# Swapping antibody residues against an antitoxin

A phenylalanine on one of the antitoxin's loops was the most distinctive residue of this site, an aromatic ring surrounded by basic and hydrophobic side chains. The binder was an antibody Fv. All structures and effects described here were computed, and none was measured by experiment.

Target sequence: MKKIKGIEINPKIMFGKPVIAGTRIPVYLILDLLADGITRKEIIQDYYPSLTEEDVNAALKYGAKVIQNEEIKFVEKPEKSRIASL

Starting design: VH: EVQLVESGGGVVQPGRSLRLSCAASGFTFKYYDMHWVRQAPGKGLEWVAVILSYGNKKYYADSVKGRFTISRDNSKSTLYLQMNNLRAEDTAVYYCARDAQDLPATSSSSSPPFPYWGQGTLVTVSS VL: QSVLTQPPSVSAAPGQKVTISCSGSSSNIGSSDVSWYQQLPGTAPKLLIYDTNQRLSGIPDRFSGSKSGTSATLGITGLQTGDEADYYCGTFDDSTISIVFGGGTKLTVL

Structure prediction before any mutation:
Amino acid sequence: MKKIKGIEINPKIMFGKPVIAGTRIPVYLILDLLADGITRKEIIQDYYPSLTEEDVNAALKYGAKVIQNEEIKFVEKPEKSRIASL
Amino acid sequence: EVQLVESGGGVVQPGRSLRLSCAASGFTFKYYDMHWVRQAPGKGLEWVAVILSYGNKKYYADSVKGRFTISRDNSKSTLYLQMNNLRAEDTAVYYCARDAQDLPATSSSSSPPFPYWGQGTLVTVSS
Amino acid sequence: QSVLTQPPSVSAAPGQKVTISCSGSSSNIGSSDVSWYQQLPGTAPKLLIYDTNQRLSGIPDRFSGSKSGTSATLGITGLQTGDEADYYCGTFDDSTISIVFGGGTKLTVL
């Protein structure tokens, strides 16, 4: 299990999805809400009142860190399950 | 209000198939992991399977691996369980259950609780 | 067969206290927190306790949970006739990457 500040990855919690530490709220859900135009304040007020603005920022930083550390390889066809292909 | 309503149960002979459905409402279905849990008559609870949100990972109890397939249709807010090659020991009430995103994880050893259950649907496998 | 072991039944008079045990192993209770469920006759299970000792909102404080080593305990004080039910423990098992339950304990309030 690997820990990043404010983020927990634990096989027992949400089957190993990255979550905000101390919660069961997956990081990707926070990112999805932000991408849909929901503000940090709305996420805290209307969706997850137990979160802080620091928690929402931690989700963003985690996403950025994952992308920074991503190793990209050549492929003949692009990956079909891109974010926009919901 | 979170609601989970199972359907598709019935009486079938051994070796046959059934498909169960669980209609979900009162929450954004695609964001939640969904589970099946069964209970044989007069017996205890047995976890069957989970499908993670977005449908990318599935885990099964050893007793059903290779025979049962969990799936979901997010556009219909519906969870499914395809049960093939049914056996007498599969006779049970089948419940769908939702994950616990709205509960804190208060410890590093926290485990998945089930705060939401449907009413169940009975599957009877007999000759 | 249930992975976790519970006594098949317990009983006590109204107003009394009971405990319900749940025995497991190092791959489940020894490494993972425990949840407790109440199942009234003819109904779906209802979550009472999660993370070993955390009551779900709306659950009276006369319900409590604890664990030590590979065993967990549900405590119920001030028993009421409405507490007659089956009670199940549940947890995560590291070795099978699955959720496991006890066989259930029938509580009779005499």
């Amino acid at each position: 299990m690997k820990k990043i500040k404010g983020i927990e990855i634990n096989p027992k919690i949400m089957f190993g999805k990255p979550v905000i530490a101390g919660t069961r709220i997956p990081v990707y859900l926070i990112l999805d809400l932000l991408a849909d135009g929901i503000t940090r304040k709305e996420i805290i007020q209307d969706y997850y009142p137990s979160l802080t603005e620091e928690d929402v920022n931690a989700a963003l930083k985690y996403g950025a860190k994952v992308i920074q550390n991503e190793e990209i390889k050549f492929v003949e066809k692009p990956e079909k399950s891109r974010i926009a292909s919901l | 209000e979170v609601q989970l309503v199972e359907s598709g149960g019935g009486v079938v002979q051994p070796g046959r198939s059934l498909r169960l459905s669980c209609a979900a409402s009162g929450f954004t279905f695609k964001y939640y992991d969904m589970h099946w849990v069964r209970q044989a008559p007069g017996k205890g609870l047995e976890w069957v399977a989970v499908i993670l949100s977005y449908g990318n990972k599935k885990y099964y109890a050893d007793s059903v691996k290779g025979r049962f397939t969990i799936s979901r249709d997010n556009s219909k807010s519906t969870l499914y369980l395809q049960m093939n090659n049914l056996r007498a020991e599969d006779t049970a009430v089948y419940y769908c259950a939702r994950d616990a995103q709205d509960l804190p994880a208060t410890s590093s050893s926290s485990s998945p609780p089930f705060p939401y259950w449907g009413q169940g649907t009975l599957v009877t496998v007999s000759s | 067969q249930s992975v976790l072991t519970q006594p098949p039944s317990v009983s006590a008079a109204p107003g009394q206290k009971v405990t319900i045990s749940c025995s497991g192993s190092s791959s489940n209770i020894g490494s993972s927190d425990v949840s407790w469920y109440q199942q009234l006759p003819g109904t779906a299970p209802k979550l009472l306790i999660y993370d070993t000792n955390q009551r779900l909102s709306g659950i009276p404080d006369r319900f409590s949970g604890s664990k030590s080593g590979t065993s967990a305990t549900l405590g119920i004080t001030g028993l009421q006739t409405g507490d007659e039910a089956d009670y199940y423990c549940g947890t995560f098992d590291d070795s099978t990457i699955s959720i496991v339950f006890g066989g259930g304990t029938k509580l009779t309030v005499l």

H: and L: mark the binder's heavy and light chains, and residues without a prefix belong to the target. Numbering is sequential along each chain. The baseline was the best design so far, initially the starting design.

## Trial 1: H:Y59->W/H:P112->W

Note on H:Y59->W/H:P112->W: predicted binding stayed about level. In CDR-H2, H:W59 lay against F15 as the tyrosine had. In CDR-H3, H:P112 had only grazed K12 and R24, whereas tryptophan reached M14 and F15 and hydrogen-bonded to the K12 backbone. H:H35 and H:L52 lost touch with F15, perhaps offsetting that gain. The baseline stood.

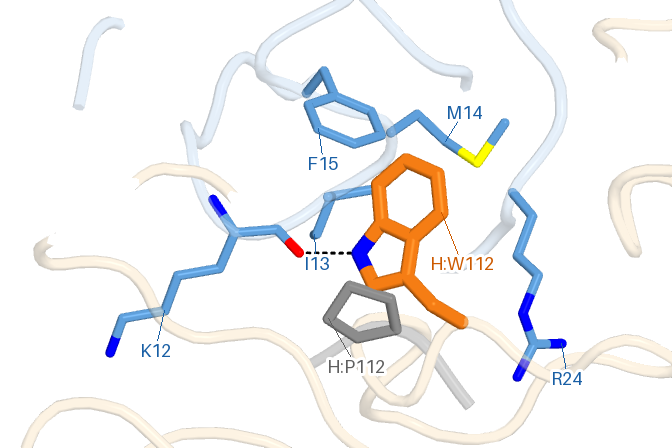
H:P112->W near K12, M14, F15 and R24, with the old side chain gray, the new one orange and target residues blue. Dashes in these pictures mark polar contacts in a single prediction; the description keeps to bonds found in a majority of the models.

## Trial 2: H:L103->A/H:P112->I

With H:L103->A/H:P112->I, modelled binding came out weaker than the baseline's. Both CDR-H3 residues had only brushed the target, H:L103 at R24 and H:P112 at K12 and R24. The variant could not be placed reliably, so contacts offered no explanation, and it was dropped.

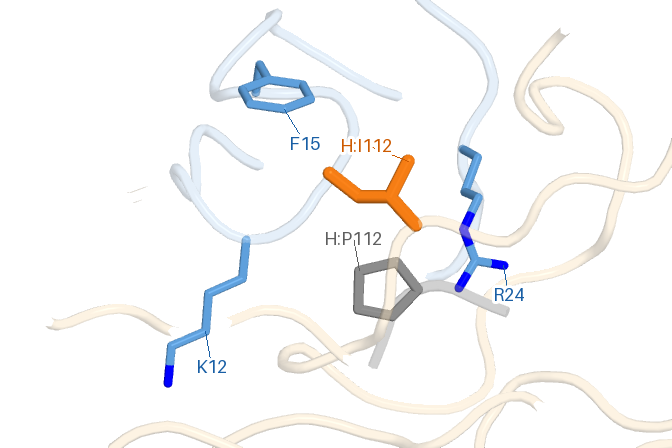
H:P112->I with K12, F15 and R24.

## Trial 3: H:Y59->W/H:S110->F

According to the prediction, H:Y59->W/H:S110->F bound about as well as the baseline. H:W59 again met F15. In CDR-H3, H:S110 had touched I13 and hydrogen-bonded to R24, while phenylalanine spread over I13, M14, T23 and R24. Added nonpolar surface may have merely balanced that lost bond and the F15 contacts lost by H:H35 and H:L52. Neither swap was kept.

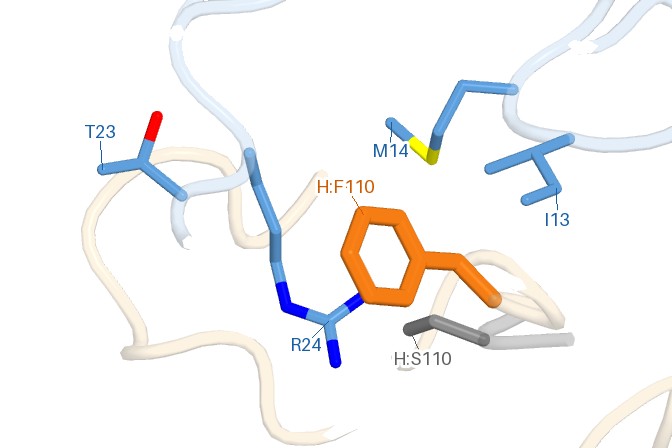
H:S110->F with I13, M14, T23 and R24, the old binder overlaid on the new pose.

## Trial 4: H:D33->W/H:Q101->P

Following H:D33->W/H:Q101->P, the complex was predicted to be far more stable. H:D33 in CDR-H1 had formed a salt bridge with K17. Tryptophan instead nestled against M14, F15, K17 and P26 and hydrogen-bonded to Y28, suggesting that this patch suited a broad ring with a hydrogen-bond donor.

In CDR-H3, proline gave up glutamine's contacts with M14 and P26 and its hydrogen bond to Y48, resting against I25 and Y48 instead. The pair became the baseline.

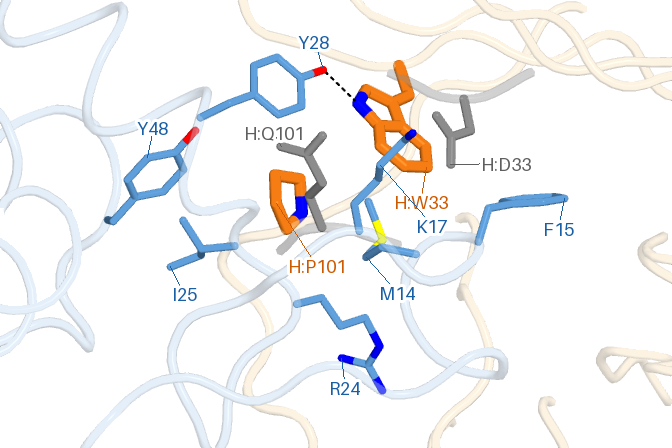
H:D33->W/H:Q101->P with M14, F15, K17, I25, Y28 and Y48.

## Trial 5: H:S53->R/L:S31->K

When H:S53->R/L:S31->K went into the binder, predicted affinity fell sharply. H:S53 in CDR-H2 had hydrogen-bonded to Y28, and L:S31 in CDR-L1 had touched K12. No dependable structure emerged, though arginine might have crowded Y28 and lysine might have repelled K12. The baseline stood.

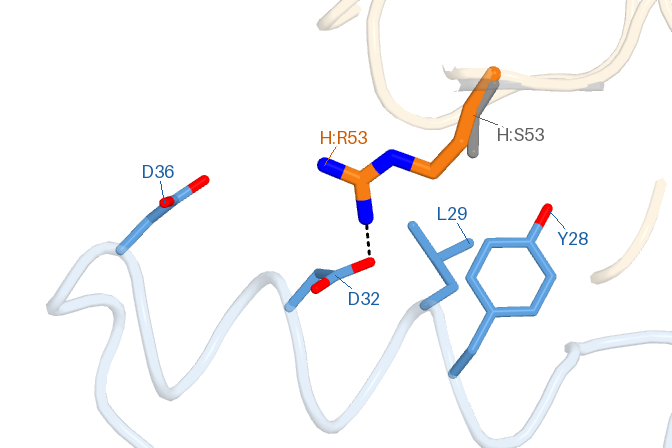
H:S53->R with Y28, L29, D32 and D36.

## Trial 6: H:Y31->M/H:S108->Q

With H:Y31->M/H:S108->Q applied, binding was expected to weaken greatly. H:Y31 in CDR-H1 had lain against the helical residues D32, L33 and Y47 and hydrogen-bonded to D36. Methionine, lacking ring and hydroxyl, reached only L29 and L33, a plausible cause of the loss. In CDR-H3, H:Q108 also lost serine's faint contacts with E8, N10 and I13. Both swaps were discarded.

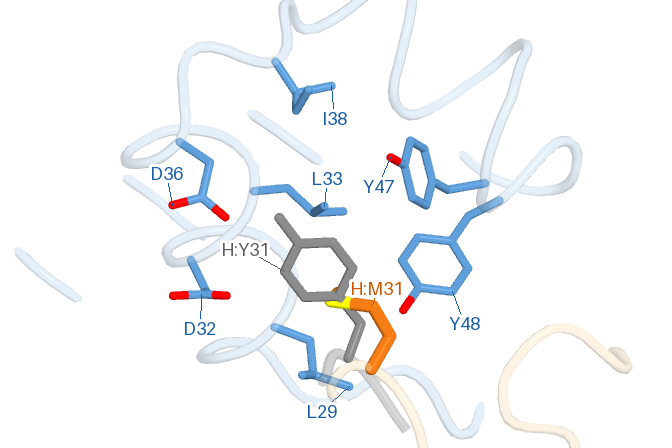
H:Y31->M with L29, D32, L33, D36 and Y47.

## Trial 7: H:S53->A/H:S109->R

Note on H:S53->A/H:S109->R: predicted binding went down steeply. Alanine removed the hydroxyl from the serine that had bonded to Y28, while arginine added bulk and charge at a CDR-H3 position with no lasting target contact. The modelled complex was too uncertain to assign a cause, and the baseline stood.

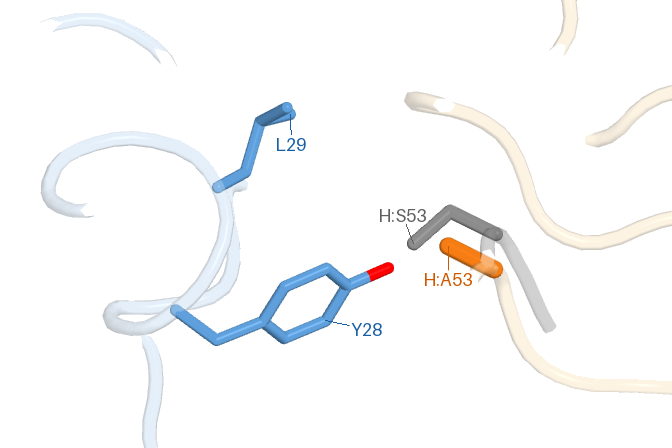
H:S53->A with Y28 and L29.

## Trial 8: H:S53->G/H:A105->S

With H:S53->G/H:A105->S, computed binding came out weaker. Glycine still hydrogen-bonded to Y28, through its backbone. In CDR-H3, H:A105 had touched T23 and R24, but serine kept only T23. That loss or a more flexible CDR-H2 could have been responsible. The pair was dropped.

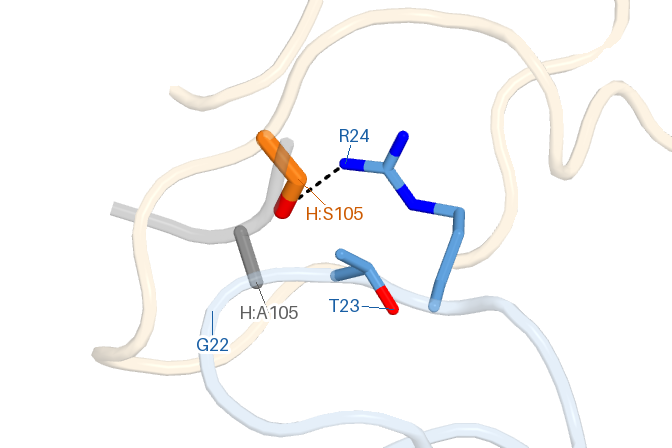
H:A105->S with G22, T23 and R24.

## Trial 9: H:Y54->I/H:P113->E

According to the prediction, H:Y54->I/H:P113->E bound far worse than the baseline. H:Y54 in CDR-H2 had leaned on Y28 and hydrogen-bonded to D32, and H:P113 in CDR-H3 had rested against R24. Glutamate near arginine might seem attractive, but the variant had no trustworthy pose in which to check it. Neither swap was kept.

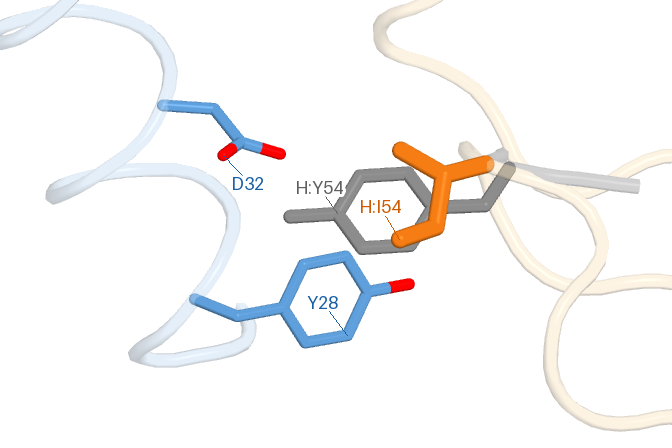
H:Y54->I with Y28 and D32.

## Trial 10: H:P101->Q/H:P113->L

Following H:P101->Q/H:P113->L, the modelled complex was about equally stable. The restored glutamine touched M14 instead of I25 and Y48, and leucine met R24 as proline had. This hinted that H:W33 had supplied much of the gain in trial 4, although H:L113 could have masked a cost. The baseline stood.

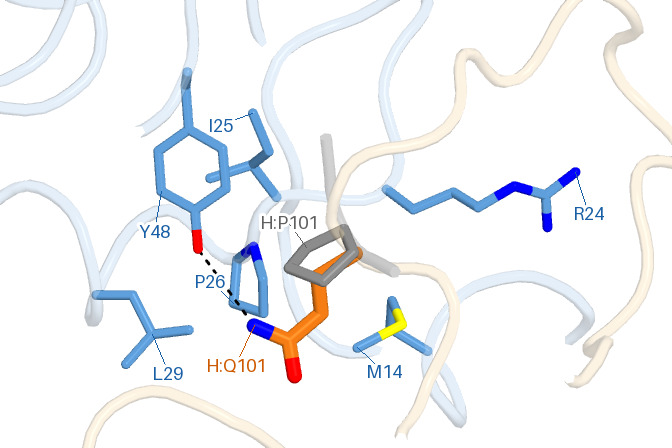
H:P101->Q with M14, I25 and Y48.

## Trial 11: H:V50->S/L:S32->D

When H:V50->S/L:S32->D went in, predicted affinity fell sharply. H:V50 in CDR-H2 had pressed against F15. The small, polar serine lost that contact, as did L:I97, probably leaving the ring less well covered. In CDR-L1, where serine had made no steady contact, L:D32 merely skimmed K12. The pair was discarded.

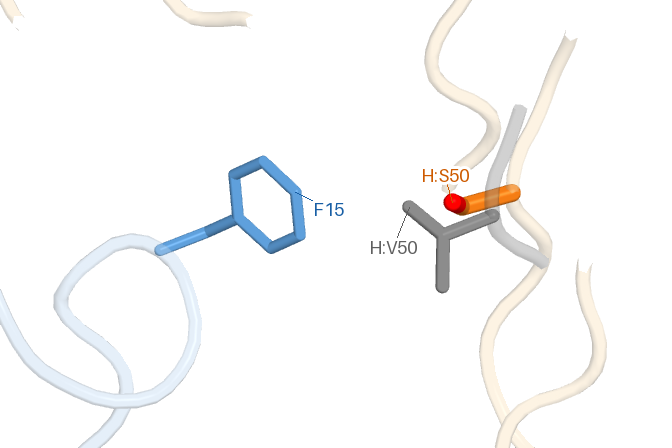
H:V50->S with F15.

## Trial 12: H:D102->E/L:I97->F

With H:D102->E/L:I97->F applied, binding was expected to strengthen. In CDR-H3, aspartate had lain against Y48, whereas glutamate only brushed Y47 and Y48. In CDR-L3, phenylalanine took over isoleucine's contact with F15, and L:I99 joined it there. A fuller hydrophobic enclosure of F15 was a plausible reason, though neither swap was tested alone. Both entered the baseline.

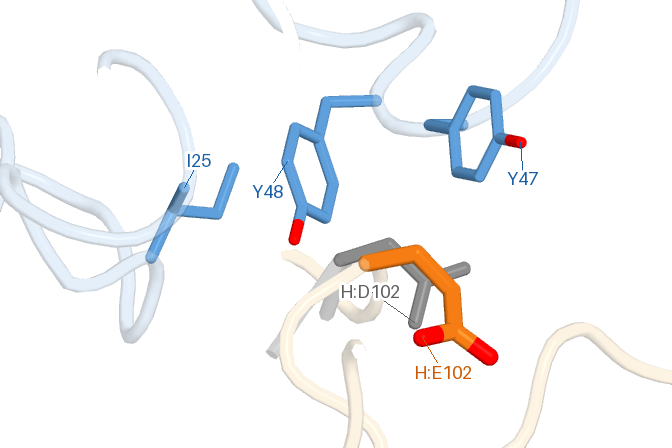
H:D102->E with I25, Y47 and Y48.

## Trial 13: H:Y32->F/H:Y54->Q

Note on H:Y32->F/H:Y54->Q: predicted binding stayed roughly put. In CDR-H1, H:F32 lost tyrosine's marginal contact with Y47. H:Y54 had touched Y28 and L86 and hydrogen-bonded to D32, while glutamine only grazed D32. The tyrosine therefore seemed dispensable despite its contacts. The baseline stood.

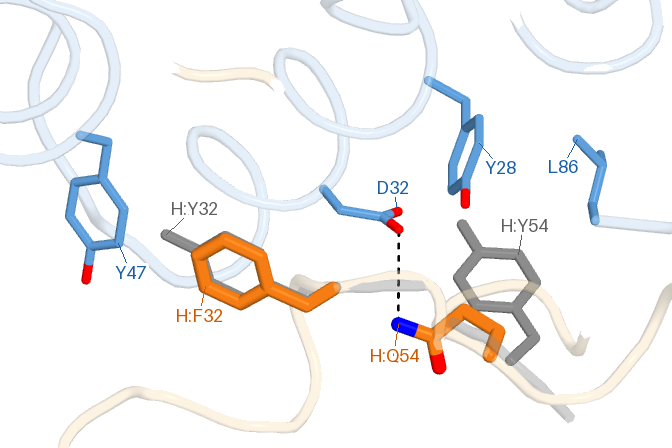
H:Y32->F/H:Y54->Q with Y28, D32, Y47 and L86.

## Trial 14: H:T28->V/H:S53->W

With H:T28->V/H:S53->W, modelled binding came out much weaker. In CDR-H1, valine lost threonine's slight contact with Y47. H:W53 lay across P26, Y28 and L29, but the hydrogen bonds that H:S53 and H:W33 had made to Y28 both vanished. The added bulk apparently disrupted more than it supplied. The pair was dropped.

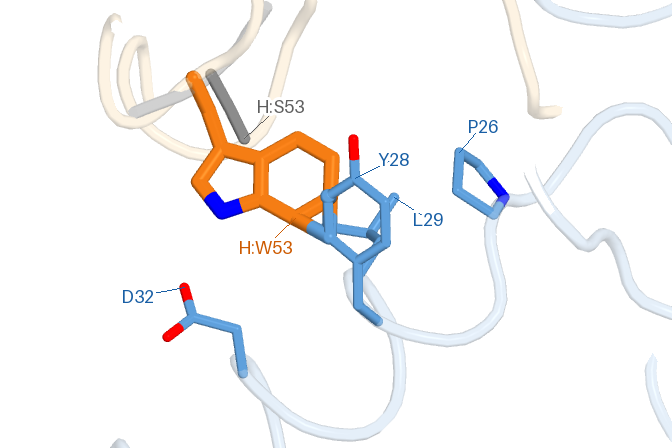
H:S53->W with P26, Y28, L29 and D32.

## Trial 15: H:P101->R/H:L103->F

According to the prediction, H:P101->R/H:L103->F bound far worse than the baseline. H:P101 had fitted against I25 and Y48, and H:L103 had grazed R24. Both replacements were bigger, and one brought positive charge near R24, but without a reliable structure, crowding and repulsion remained guesses. The baseline stood.

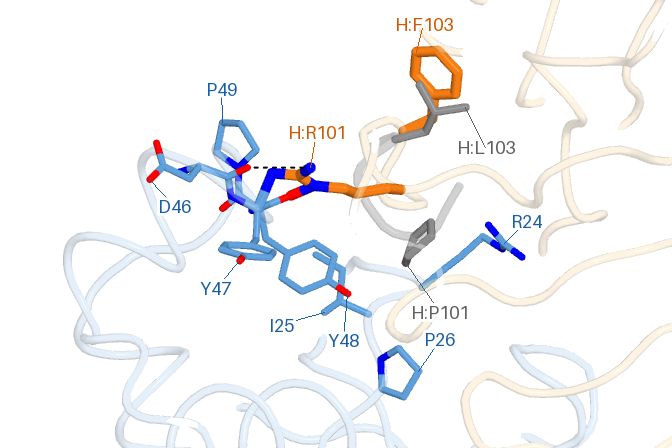
H:P101->R/H:L103->F with R24, I25, Y47 and Y48.

## Trial 16: H:L52->T/H:Y54->D

Following H:L52->T/H:Y54->D, the complex was predicted to be more stable. Both CDR-H2 positions lost contact: threonine only brushed K17, which leucine had pressed against, and Y28, while aspartate kept none of tyrosine's partners. Elsewhere, H:D99 gained a salt bridge with R24, H:P101 shifted from Y48 to R24, and H:K57 no longer sat close to the like-charged K17. The benefit may thus have been indirect. The pair became the baseline.

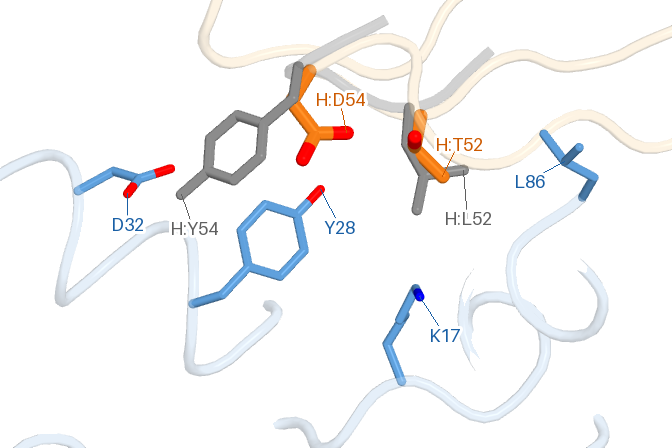
H:L52->T/H:Y54->D with K17, Y28, D32 and L86.

## Trial 17: H:P101->L/H:E102->I

When H:P101->L/H:E102->I went in, predicted affinity fell sharply. Leucine touched M14 instead of proline's R24 and I25, while isoleucine met Y48 as glutamate had. Glutamine at H:101 had made a similar move to M14 without evident cost, so the contacts did not explain this loss. Neither swap was kept.

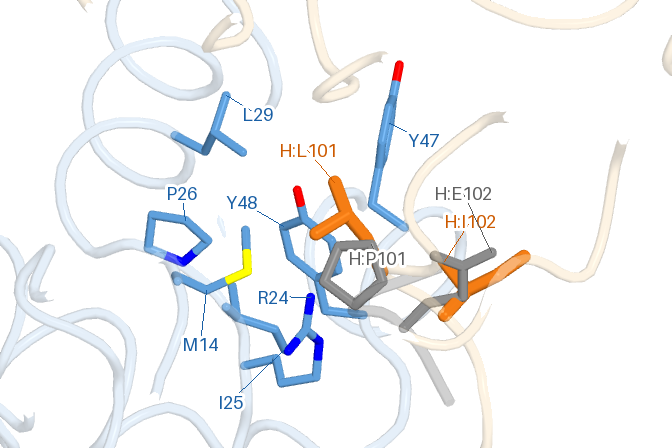
H:P101->L/H:E102->I with M14, R24, I25 and Y48.

## The final design

The best design came from trial 16 and carried H:D33->W/H:L52->T/H:Y54->D/H:Q101->P/H:D102->E/L:I97->F. It was predicted to bind far better than the starting design, with a confidently modelled interface.

Final sequence: VH: EVQLVESGGGVVQPGRSLRLSCAASGFTFKYYWMHWVRQAPGKGLEWVAVITSDGNKKYYADSVKGRFTISRDNSKSTLYLQMNNLRAEDTAVYYCARDAPELPATSSSSSPPFPYWGQGTLVTVSS VL: QSVLTQPPSVSAAPGQKVTISCSGSSSNIGSSDVSWYQQLPGTAPKLLIYDTNQRLSGIPDRFSGSKSGTSATLGITGLQTGDEADYYCGTFDDSTFSIVFGGGTKLTVL

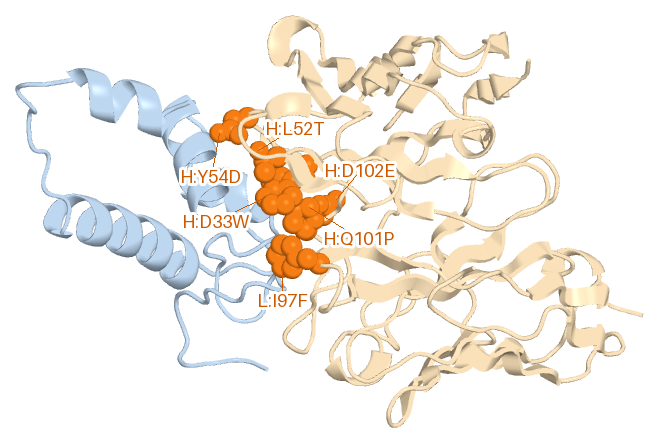
The whole final complex, with the target pale blue, the binder pale orange and side chains that differ from the start as orange spheres.

## What this target wanted

The predictions favored a hydrophobic, largely aromatic enclosure for F15, built from H:W33, H:W47, H:V50, H:Y59, L:F92 and L:F97. They favored hydrogen bonds to Y28 from tryptophan at H:33 and a small serine at H:53, and tyrosine at H:31 to cover L29, L33 and Y47 while bonding to D36. Opposite charges completed the modelled interface: H:D99 with R24, L:D94 with K12 and H:K30 with D36. Proline or glutamine suited H:101, and H:54 did not need a ring.

Since swaps came in pairs, the cautions were inferences. The predictions disfavored replacing H:S53 or H:Y31, putting a small polar residue at H:50, and placing arginine or leucine at H:101. Extra aromatic bulk at H:59, H:110 or H:112 brought no predicted gain.